Scientist: The target is the ribosome assembly RNA-binding protein YhbY from a Gammaproteobacteria bacterium: MPSTQPPQQQPQEKPNPREAKRMRAIGHKLHPLVIVGDKGASDAVLAELDRALTDHELIKVRVNLPREERVAELQRLKERSGAHIVQATGRVALLLRKARKPKAHLSNLLREF

The starting antibody Fv is: VH: EVQLVESGGGLVQPGGSLRLSCAASGFTFSTDVTHWVRQAPGKGLEWVGALSNKDNEEYNSNLKSRFTISRDTSKNTVYLQMNSLRAEDTAVYYCARISISSDGTTRIYWGQGTLVTVSS VL: DIQMTQSPSSLSASVGDRVTITCRASESVPNSLSWYQQKPGKAPKLLIYNADNLESGVPSRFSGSGSGTDFTLTISSLQPEDFATYYCKQPNPSGVTFGQGTKVEIK

This is the structural model for those sequences.
């Protein structure tokens, strides 16, 4: 059953330059986890994005849209998820939403053992 | 010199309790995450649980009610409290600690393992 | 609950052989799978993370591949020091699952 709770709207603190550099290094080794197709993100994809950010905090998203539509869609993803965009290159973006209760075995910020 | 030392293993009776320690020396972490992994004699690896850098706890669902992970940051030590011990809890218990240095470098450290034997 | 099944359970090979170990998930999983090496009496050692990333200090003869349900660890040219048991490991929402292990013996 999907949640009836409103989307999380909590602003994320912007990572400082050292944190951002580390997050980009982590992101280089990540595979895209959420894929937005050529019609943009459906409600199902937005729910998947929310779950991925909750579990992993830092994720890579692929946005399969032309450049102009891609920029707008990425802003929509940011607004709907409350994530910070750490990096965007081509069709790929690195999104960050830190959890209050990060899961040590799932979070990409806590490095898999 | 960096060292990760587990202690507290030994012989304990069924139904008893034991607290394992995983202490780090020779370094200071900016972030500290700990996993506990056990291995029964002649068997494979089994994840016990983990403690995040914000003290969020996650456990193997079969062990959750009997085992608790905690830490004392002043001693750079993580604990595994084991209660209501059973023969099948006999294993070597490993801790794995993950640190992020101030320069962003990450390291994973493993202890040597400590043997817990649950027997009458 | 995700189950991870390794094959084979054990194998025997000669120095220089190419060795392939597989790990199958009971359902599709993200590319967060890791491979570990463990020698008798020692702690596990991470070889591969995120399915195909080589851990620092691990010899380049080790490689990982795969996605979805099927993942592979390959040793391109087996060395005497590669005698060990190998485990895959997958994090999932309910916890962390290790495969049952593959024992590699040198002829």
């Amino acid at each position: 059953m999907p949640s009836t709770q409103p989307p999380q709207q909590q602003p994320q603190e912007k990572p400082n330059p050292r944190e951002a550099k580390r997050m980009r290094a982590i992101g280089h080794k990540l595979h895209p986890l959420v894929i937005v197709g050529d019609k943009g993100a459906s409600d199902a994809v937005l729910a998947e994005l929310d779950r991925a950010l909750t579990d992993h905090e830092l994720i890579k998203v692929r946005v399969n849209l032309p450049r102009e539509e891609r920029v707008a869609e990425l802003q929509r993803l940011k607004e709907r998820s409350g994530a910070h965009i750490v990096q965007a290159t081509g069709r790929v973006a690195l999104l960050l939403r830190k959890a209050r209760k990060p899961k040590a075995h799932l979070s990409n910020l806590l490095r898999e053992f | 010199e960096v060292q990760l030392v587990e202690s507290g293993g030994g012989l304990v009776q069924p139904g008893g309790s034991l607290r394992l320690s995983c202490a780090a020396s020779g370094f200071t972490f900016s972030t500290d995450v700990t996993h506990w992994v056990r291995q029964a004699p002649g068997k494979g690896l089994e994840w016990v649980g983990a403690l995040s850098n914000k003290d969020n706890e996650e456990y193997n669902s079969n062990l959750k009610s009997r085992f608790t992970i905690s830490r004392d940051t002043s001693k750079n030590t993580v604990y595994l409290q084991m209660n209501s011990l059973r023969a099948e809890d006999t294993a070597v218990y490993y801790c794995a600690r993950i640190s992020i240095s101030s320069d962003g470098t990450t390291r994973i450290y493993w202890g040597q393992g400590t043997l817990v034997t649950v027997s009458s | 609950d995700i189950q991870m099944t390794q094959s084979p359970s054990s194998l025997s090979a000669s120095v220089g052989d190419r060795v392939t170990i597989t790990c199958r998930a009971s359902e599709s999983v993200p590319n967060s799978l890791s491979w570990y090496q463990q020698k008798p009496g020692k702690a596990p050692k991470l070889l591969i993370y995120n399915a195909d990333n080589l851990e620092s200090g691990v010899p380049s003869r080790f490689s990982g591949s795969g996605s979805g349900t099927d993942f592979t660890l390959t040793i391109s040219s087996l060395q005497p020091e590669d005698f060990a048991t190998y485990y895959c490991k997958q994090p999932n929402p309910s916890g962390v699952t290790f495969g049952q292990g593959t024992k590699v013996e040198i002829k």

Colleague: All the structures and binding effects we discuss are computed predictions, not measurements.

Scientist: Numbering each chain sequentially, what does heavy-chain N56Q + light-chain K89H do in the first round?

Colleague: Heavy-chain N56, in CDR-H2, lies against target K101 and P102 and hydrogen-bonds to the P102 backbone. Light-chain K89, in CDR-L3, salt-bridges to target E112 and touches the terminal F113. Predicted binding is much weaker, with no reliable pose. Histidine is short and mostly uncharged, so losing the salt bridge is a plausible cause.

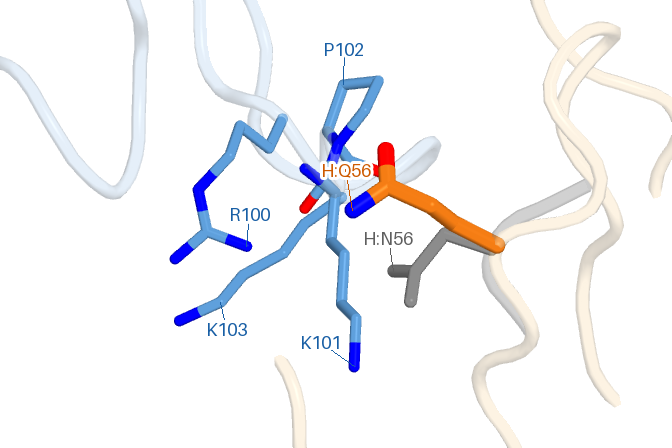
Heavy-chain N56Q overlaid on the template's pose near target K101 and P102, with the old side chain gray, the new one orange and target residues blue. Each close-up shows one of several predicted models, with close polar atoms joined by dashes; the text follows the consensus of the predictions, so the two can differ.

Scientist: What about heavy-chain H35I + light-chain K89M?

Colleague: Heavy-chain H35, in CDR-H1, contacts target A104, H105 and F113, and K89 has that salt bridge. The pair is predicted to bind far worse, and its placement is uncertain. Methionine mimics lysine's shape without its charge, while isoleucine removes a polar ring. Either loss could matter.

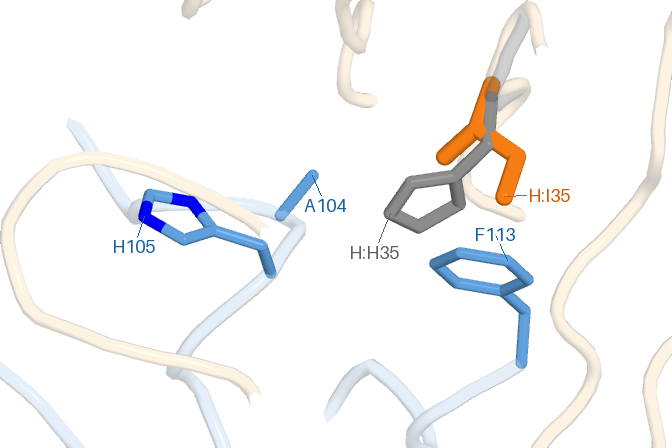
Heavy-chain H35I overlaid on the template's pose, with target A104, H105 and F113.

Scientist: And heavy-chain S52M + light-chain P93D?

Colleague: Heavy-chain S52, in CDR-H2, hydrogen-bonds to the target's P102 backbone and touches A104. Light-chain P93, in CDR-L3, grazes target H105 and L106. The modelled interface deteriorates sharply. Methionine reaches target P102 and L110 but loses the hydrogen bond, and heavy-chain H35 and K54 lose contacts too. The aspartate lands near target D55, probably adding repulsion.

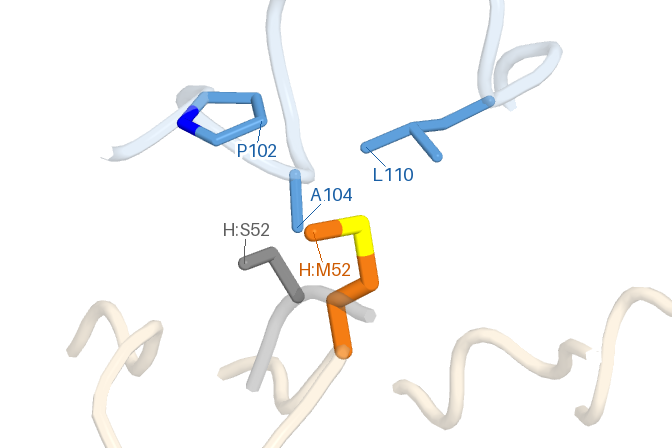
Heavy-chain S52M with target P102, A104 and L110.

Scientist: How does heavy-chain L51N + light-chain K89Y fare?

Colleague: Heavy-chain L51, in CDR-H2, only brushes target A104, whereas K89 pairs with target E112. This is predicted to be highly deleterious, leaving no dependable pose. Every K89 replacement so far gives up the charge, which suggests it matters, though each comes with a second mutation.

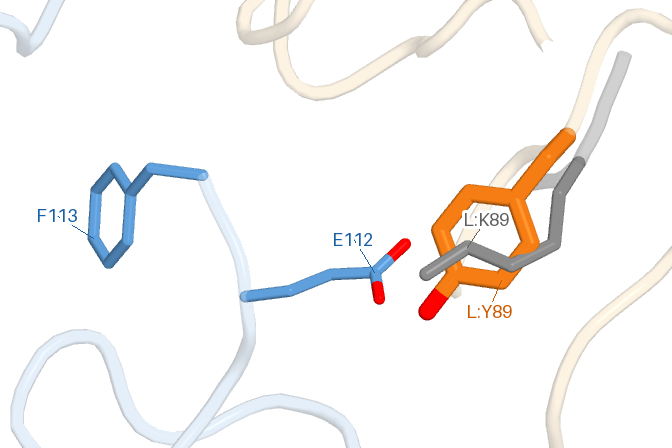
Light-chain K89Y with target E112 and F113.

Scientist: What happens with light-chain P30W + D52L?

Colleague: P30, in CDR-L1, rests on target L33, and D52, in CDR-L2, hydrogen-bonds to target H31. The pair is predicted to impair binding. Tryptophan adds contact with target H56, but leucine finds no lasting partner, and light-chain Y49, N50 and N53 lose contacts with target K29 and H31. Disrupting that largely polar network may outweigh the added packing.

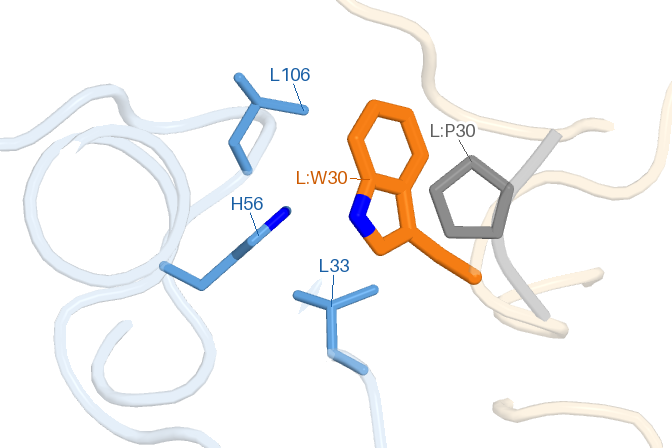
Light-chain P30W with target L33, H56 and L106.

Scientist: Take heavy-chain H35P + light-chain G95K.

Colleague: H35 sits against target A104, H105 and F113, while G95, in CDR-L3, just reaches H105. Predicted binding is far weaker, and no pose is trustworthy. Proline, like isoleucine, removes the histidine ring and may also distort the strand. Lysine may not fit where glycine was.

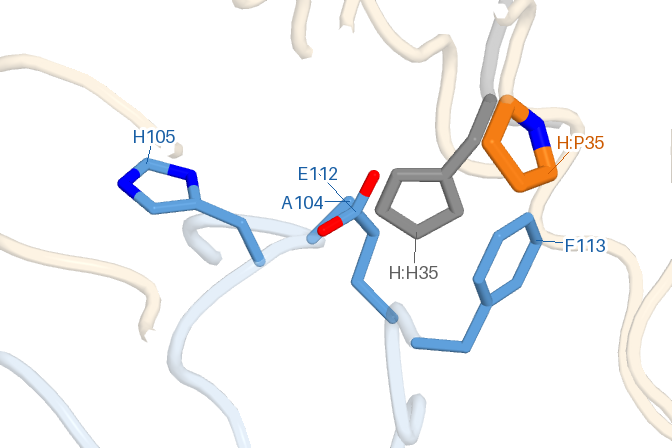
Heavy-chain H35P with target A104, H105 and F113.

Scientist: What of heavy-chain K54S + S102D?

Colleague: K54, in CDR-H2, hydrogen-bonds to the target's A99 backbone and touches P102. The backbone of S102, in CDR-H3, hydrogen-bonds to target R18. The pair is predicted to be neutral. Aspartate forms a salt bridge with R18, while serine loses the A99 bond and most contact with P102. These may cancel, or both may matter little.

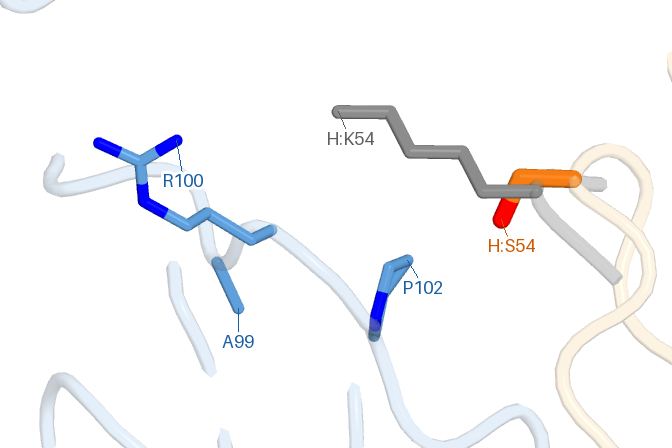
Heavy-chain K54S with target A99, R100 and P102.

Scientist: And light-chain G95F + V96G, in CDR-L3?

Colleague: G95 skims target H105, and V96 nestles against both H105 and F113. The variant is predicted to bind much worse, without a credible pose. Removing valine probably leaves a gap, and phenylalanine, like lysine earlier, may crowd the glycine's position.

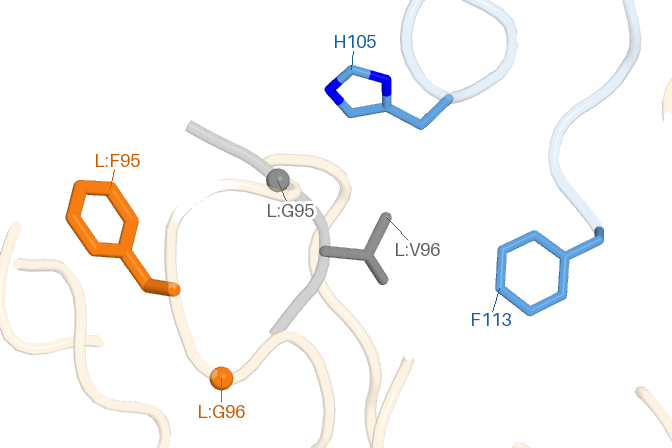
Light-chain G95F + V96G overlaid on the template's pose, with target H105 and F113.

Scientist: Suppose S102D returns, as heavy-chain I100W + S102D.

Colleague: In CDR-H3, I100 leans on R22 in a target helix, and S102 has its backbone bond to target R18. Predicted binding is about the same, so the template stays. Tryptophan spans target R22 and L110, and aspartate bridges to R18 again and makes a backbone bond with R22. Heavy-chain I98 loses target R111, however. Extra contacts here apparently bring no net gain.

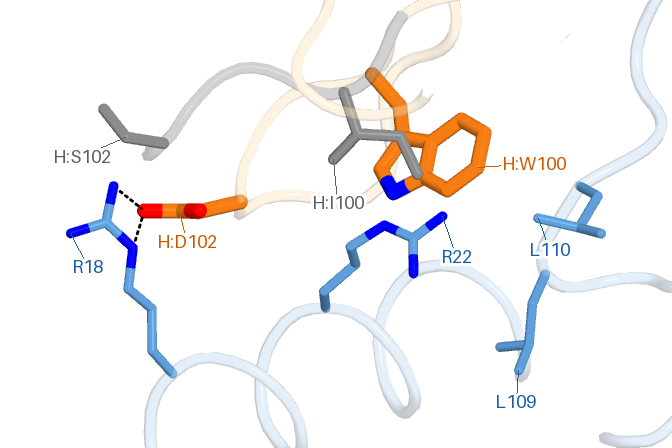
Heavy-chain I100W + S102D with target R18, R22 and L110.

Scientist: What does heavy-chain V33K + light-chain Y49K do?

Colleague: V33, in CDR-H1, meets target L110, and the framework residue Y49 lies along target K29. The pair is predicted to impair binding severely, and the pose becomes uncertain. One lysine would face a hydrophobic residue and the other a positive one, so both look like mismatches.

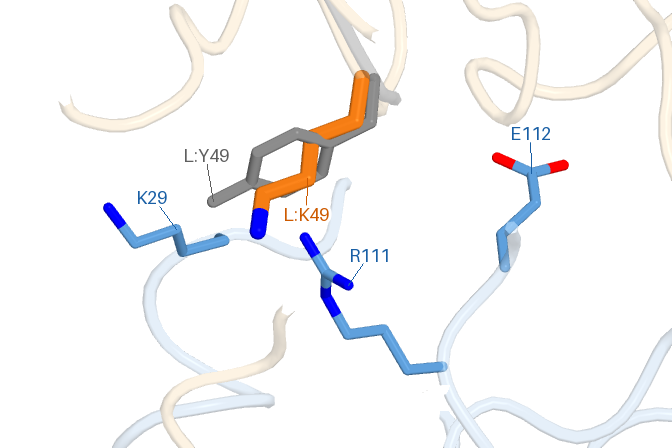
Light-chain Y49K overlaid on the template's pose, with target K29, R111 and E112.

Scientist: How about heavy-chain S52W + light-chain V96Y?

Colleague: S52 bonds to the target's P102 backbone, and V96 touches target H105 and F113. The modelled interface deteriorates badly, with no settled pose. Tryptophan, like methionine, replaces a small hydroxyl with bulk. Tyrosine may overfill the space that glycine would leave empty.

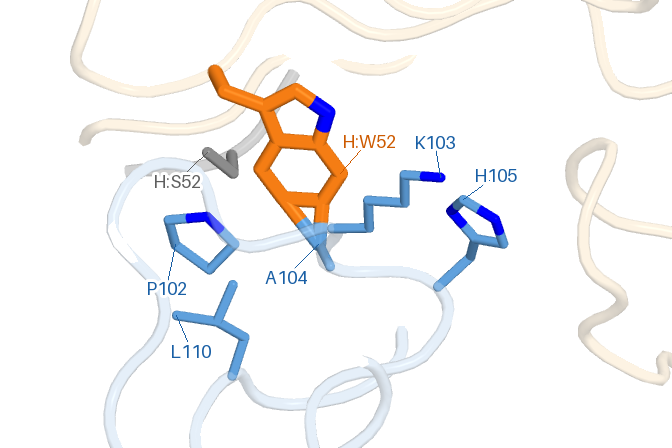
Heavy-chain S52W with target P102, A104 and H105.

Scientist: Next is light-chain P91R + P93Q.

Colleague: Both CDR-L3 prolines lightly touch target H105 and L106, and P91 also grazes E112. Predicted binding is stronger, and this becomes the template. Arginine salt-bridges to target E112 and hydrogen-bonds to N108 and the H105 and L106 backbones. Glutamine makes only slight contacts, including with target D55. Arginine's long, positive side chain looks like the main contributor, though it isn't tested alone.

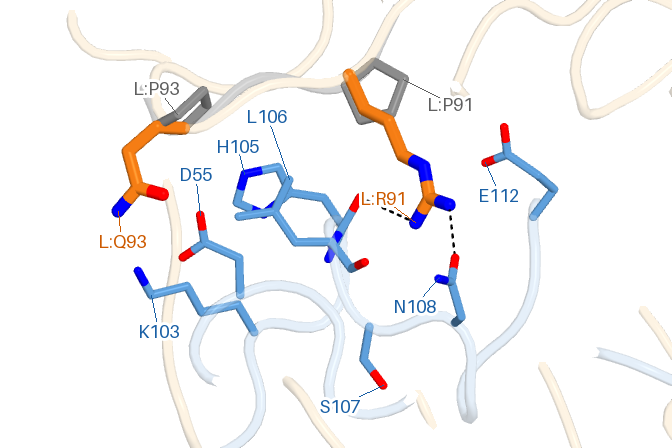
Light-chain P91R + P93Q with target D55, H105, L106, N108 and E112.

Scientist: On that template, what does heavy-chain T31Y + I98V do?

Colleague: T31, in CDR-H1, brushes target L110, and I98, in CDR-H3, presses on target R111 and F113. The pair is predicted to be strongly deleterious. Valine keeps both partners, tyrosine has no stable contact, and heavy-chain S102 loses its bond to target R18. These changes don't readily explain so large a drop.

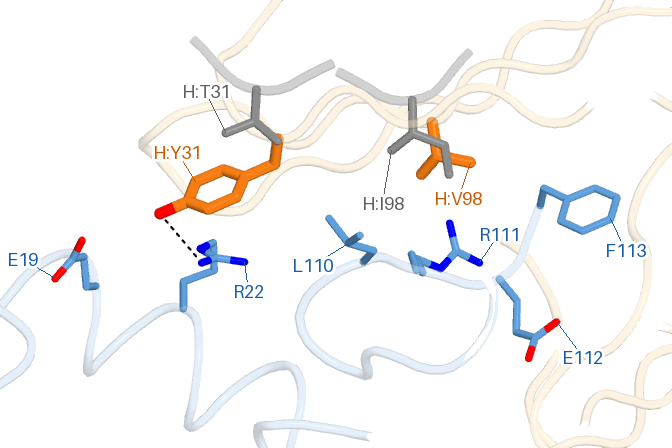
Heavy-chain T31Y + I98V with target L110, R111 and F113.

Scientist: And light-chain N31Y + S32F, in CDR-L1?

Colleague: N31 touches target H31 and hydrogen-bonds to its backbone, while S32 hardly reaches target E112. The variant is predicted to bind better and becomes the new template. Tyrosine keeps the backbone bond and adds contact with target L30, and phenylalanine settles against target L33 and H56. Aromatic rings probably suit this patch of leucines and histidines.

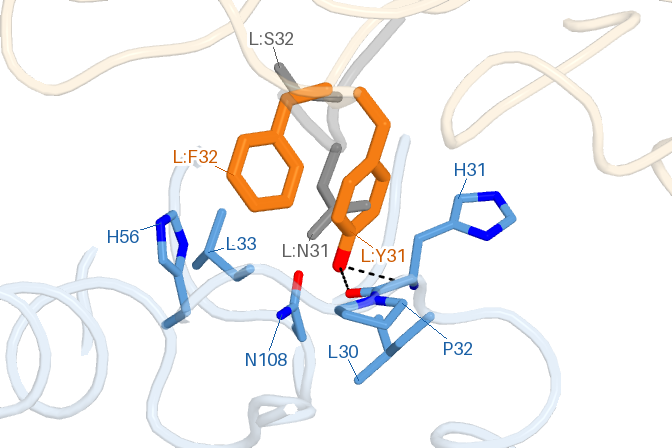
Light-chain N31Y + S32F with target L30, H31, L33 and H56.

Scientist: What about light-chain S34K + Y49R?

Colleague: S34, in CDR-L1, hydrogen-bonds to target E112, and Y49 now touches target K29 and E112. Predicted binding is weaker. Lysine gains a salt bridge with E112 and bonds to the target's E112 and F113 backbones, but arginine loses the tyrosine's contacts and sits near target R111. As with Y49K, like charges may repel. The lysine could also be redundant, since light-chain K89 and R91 already pair with E112.

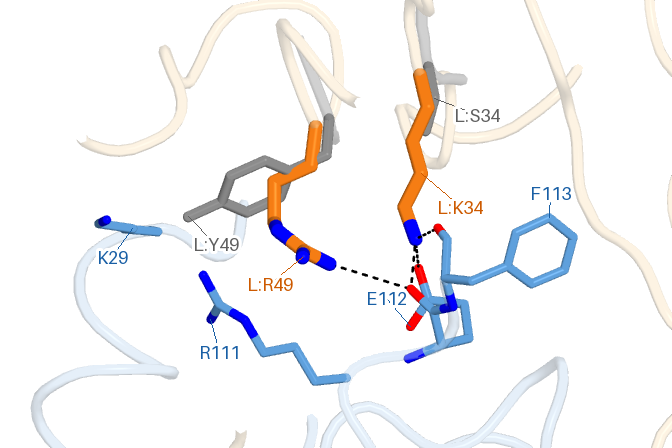
Light-chain S34K + Y49R with target K29, R111, E112 and F113.

Scientist: How does heavy-chain I100V + light-chain Y31T compare?

Colleague: In this template I100 only skims target L110, while Y31 covers target L30 and H31 and bonds to the H31 backbone. The modelled interface deteriorates. Threonine still touches H31 but loses L30 and the bond. Valine contacts target R22, although heavy-chain G104 loses its bond there. The missing ring is a likely cause, but valine may contribute.

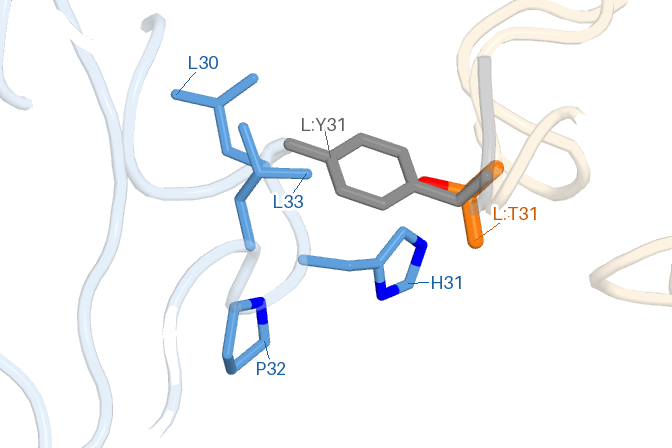
Light-chain Y31T with target L30, H31 and L33.

Scientist: What follows from heavy-chain G104Y + light-chain R91K?

Colleague: The backbone of G104, in CDR-H3, hydrogen-bonds to target R22. R91 bridges to target E112 and bonds to H105, L106 and N108. Predicted binding is essentially unchanged, and the template stays. Lysine keeps the salt bridge but not the other bonds, while tyrosine adds packing on target E19, M23, K98 and L109. The charge may be what counts at light-chain 91, or tyrosine may offset a loss.

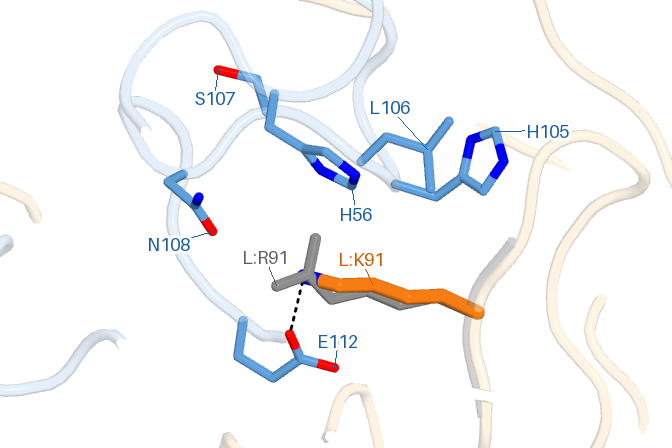
Light-chain R91K with target H105, L106, N108 and E112.

Scientist: And heavy-chain T106S + light-chain Q93R?

Colleague: T106, in CDR-H3, touches target R111, and Q93 now hydrogen-bonds to target D55. This is predicted to be neutral, so it isn't carried forward. Serine adds a hydrogen bond to R111, and arginine salt-bridges to D55. Given the aspartate earlier, avoiding negative charge at light-chain 93 may matter more than adding positive charge.

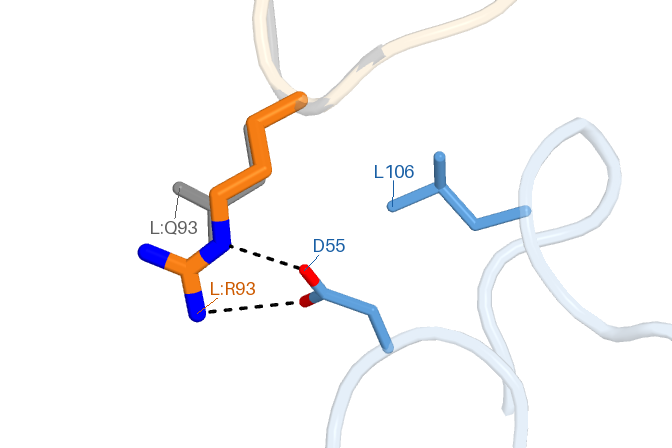
Light-chain Q93R with target D55 and L106.

Scientist: Which design comes out best overall?

Colleague: The template carrying light-chain N31Y + S32F + P91R + P93Q. It is predicted to bind far better than the start, with a confidently modelled interface. Its sequence is: VH: EVQLVESGGGLVQPGGSLRLSCAASGFTFSTDVTHWVRQAPGKGLEWVGALSNKDNEEYNSNLKSRFTISRDTSKNTVYLQMNSLRAEDTAVYYCARISISSDGTTRIYWGQGTLVTVSS VL: DIQMTQSPSSLSASVGDRVTITCRASESVPYFLSWYQQKPGKAPKLLIYNADNLESGVPSRFSGSGSGTDFTLTISSLQPEDFATYYCKQRNQSGVTFGQGTKVEIK

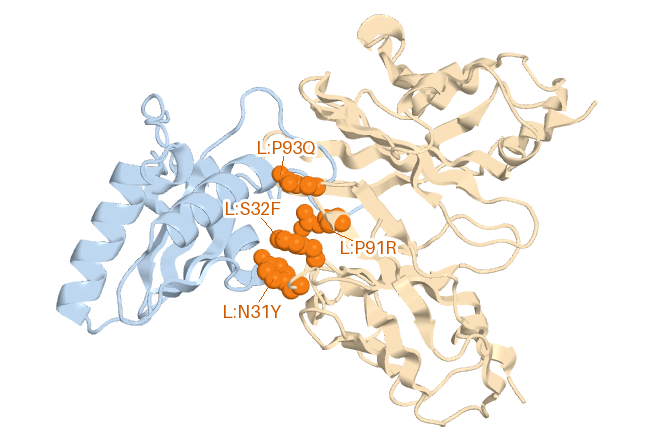
The final complex, with the target pale blue, the binder pale orange and side chains that differ from the start as orange spheres.

Scientist: So what does this target want from a binder?

Colleague: The predictions favor a close grip on its C-terminal tail, though paired mutations make individual roles inferences. Target F113 sits in a largely hydrophobic pocket lined by heavy-chain H35, V37, W47, I98, I108 and W110 and light-chain Y36 and F98. Beside it, target E112 suits positive side chains at light-chain 89 and 91, and target R111 pairs with light-chain E55.

Aromatic rings are favored at light-chain 31 and 32, against target L30, H31, L33 and H56. So are a small hydrogen-bonding residue at heavy-chain 52, facing the target's P102 backbone, and a polar or positive one at light-chain 93, facing target D55.

The predictions argue against positive charge at heavy-chain 33 or light-chain 49, negative charge at light-chain 93, and losing heavy-chain H35 or the polar contacts of CDR-L2. They also disfavor bulk at light-chain 95 and large size changes at light-chain 96. Extra CDR-H3 contacts around target R18 and R22 appear tolerated but bring no clear predicted gain.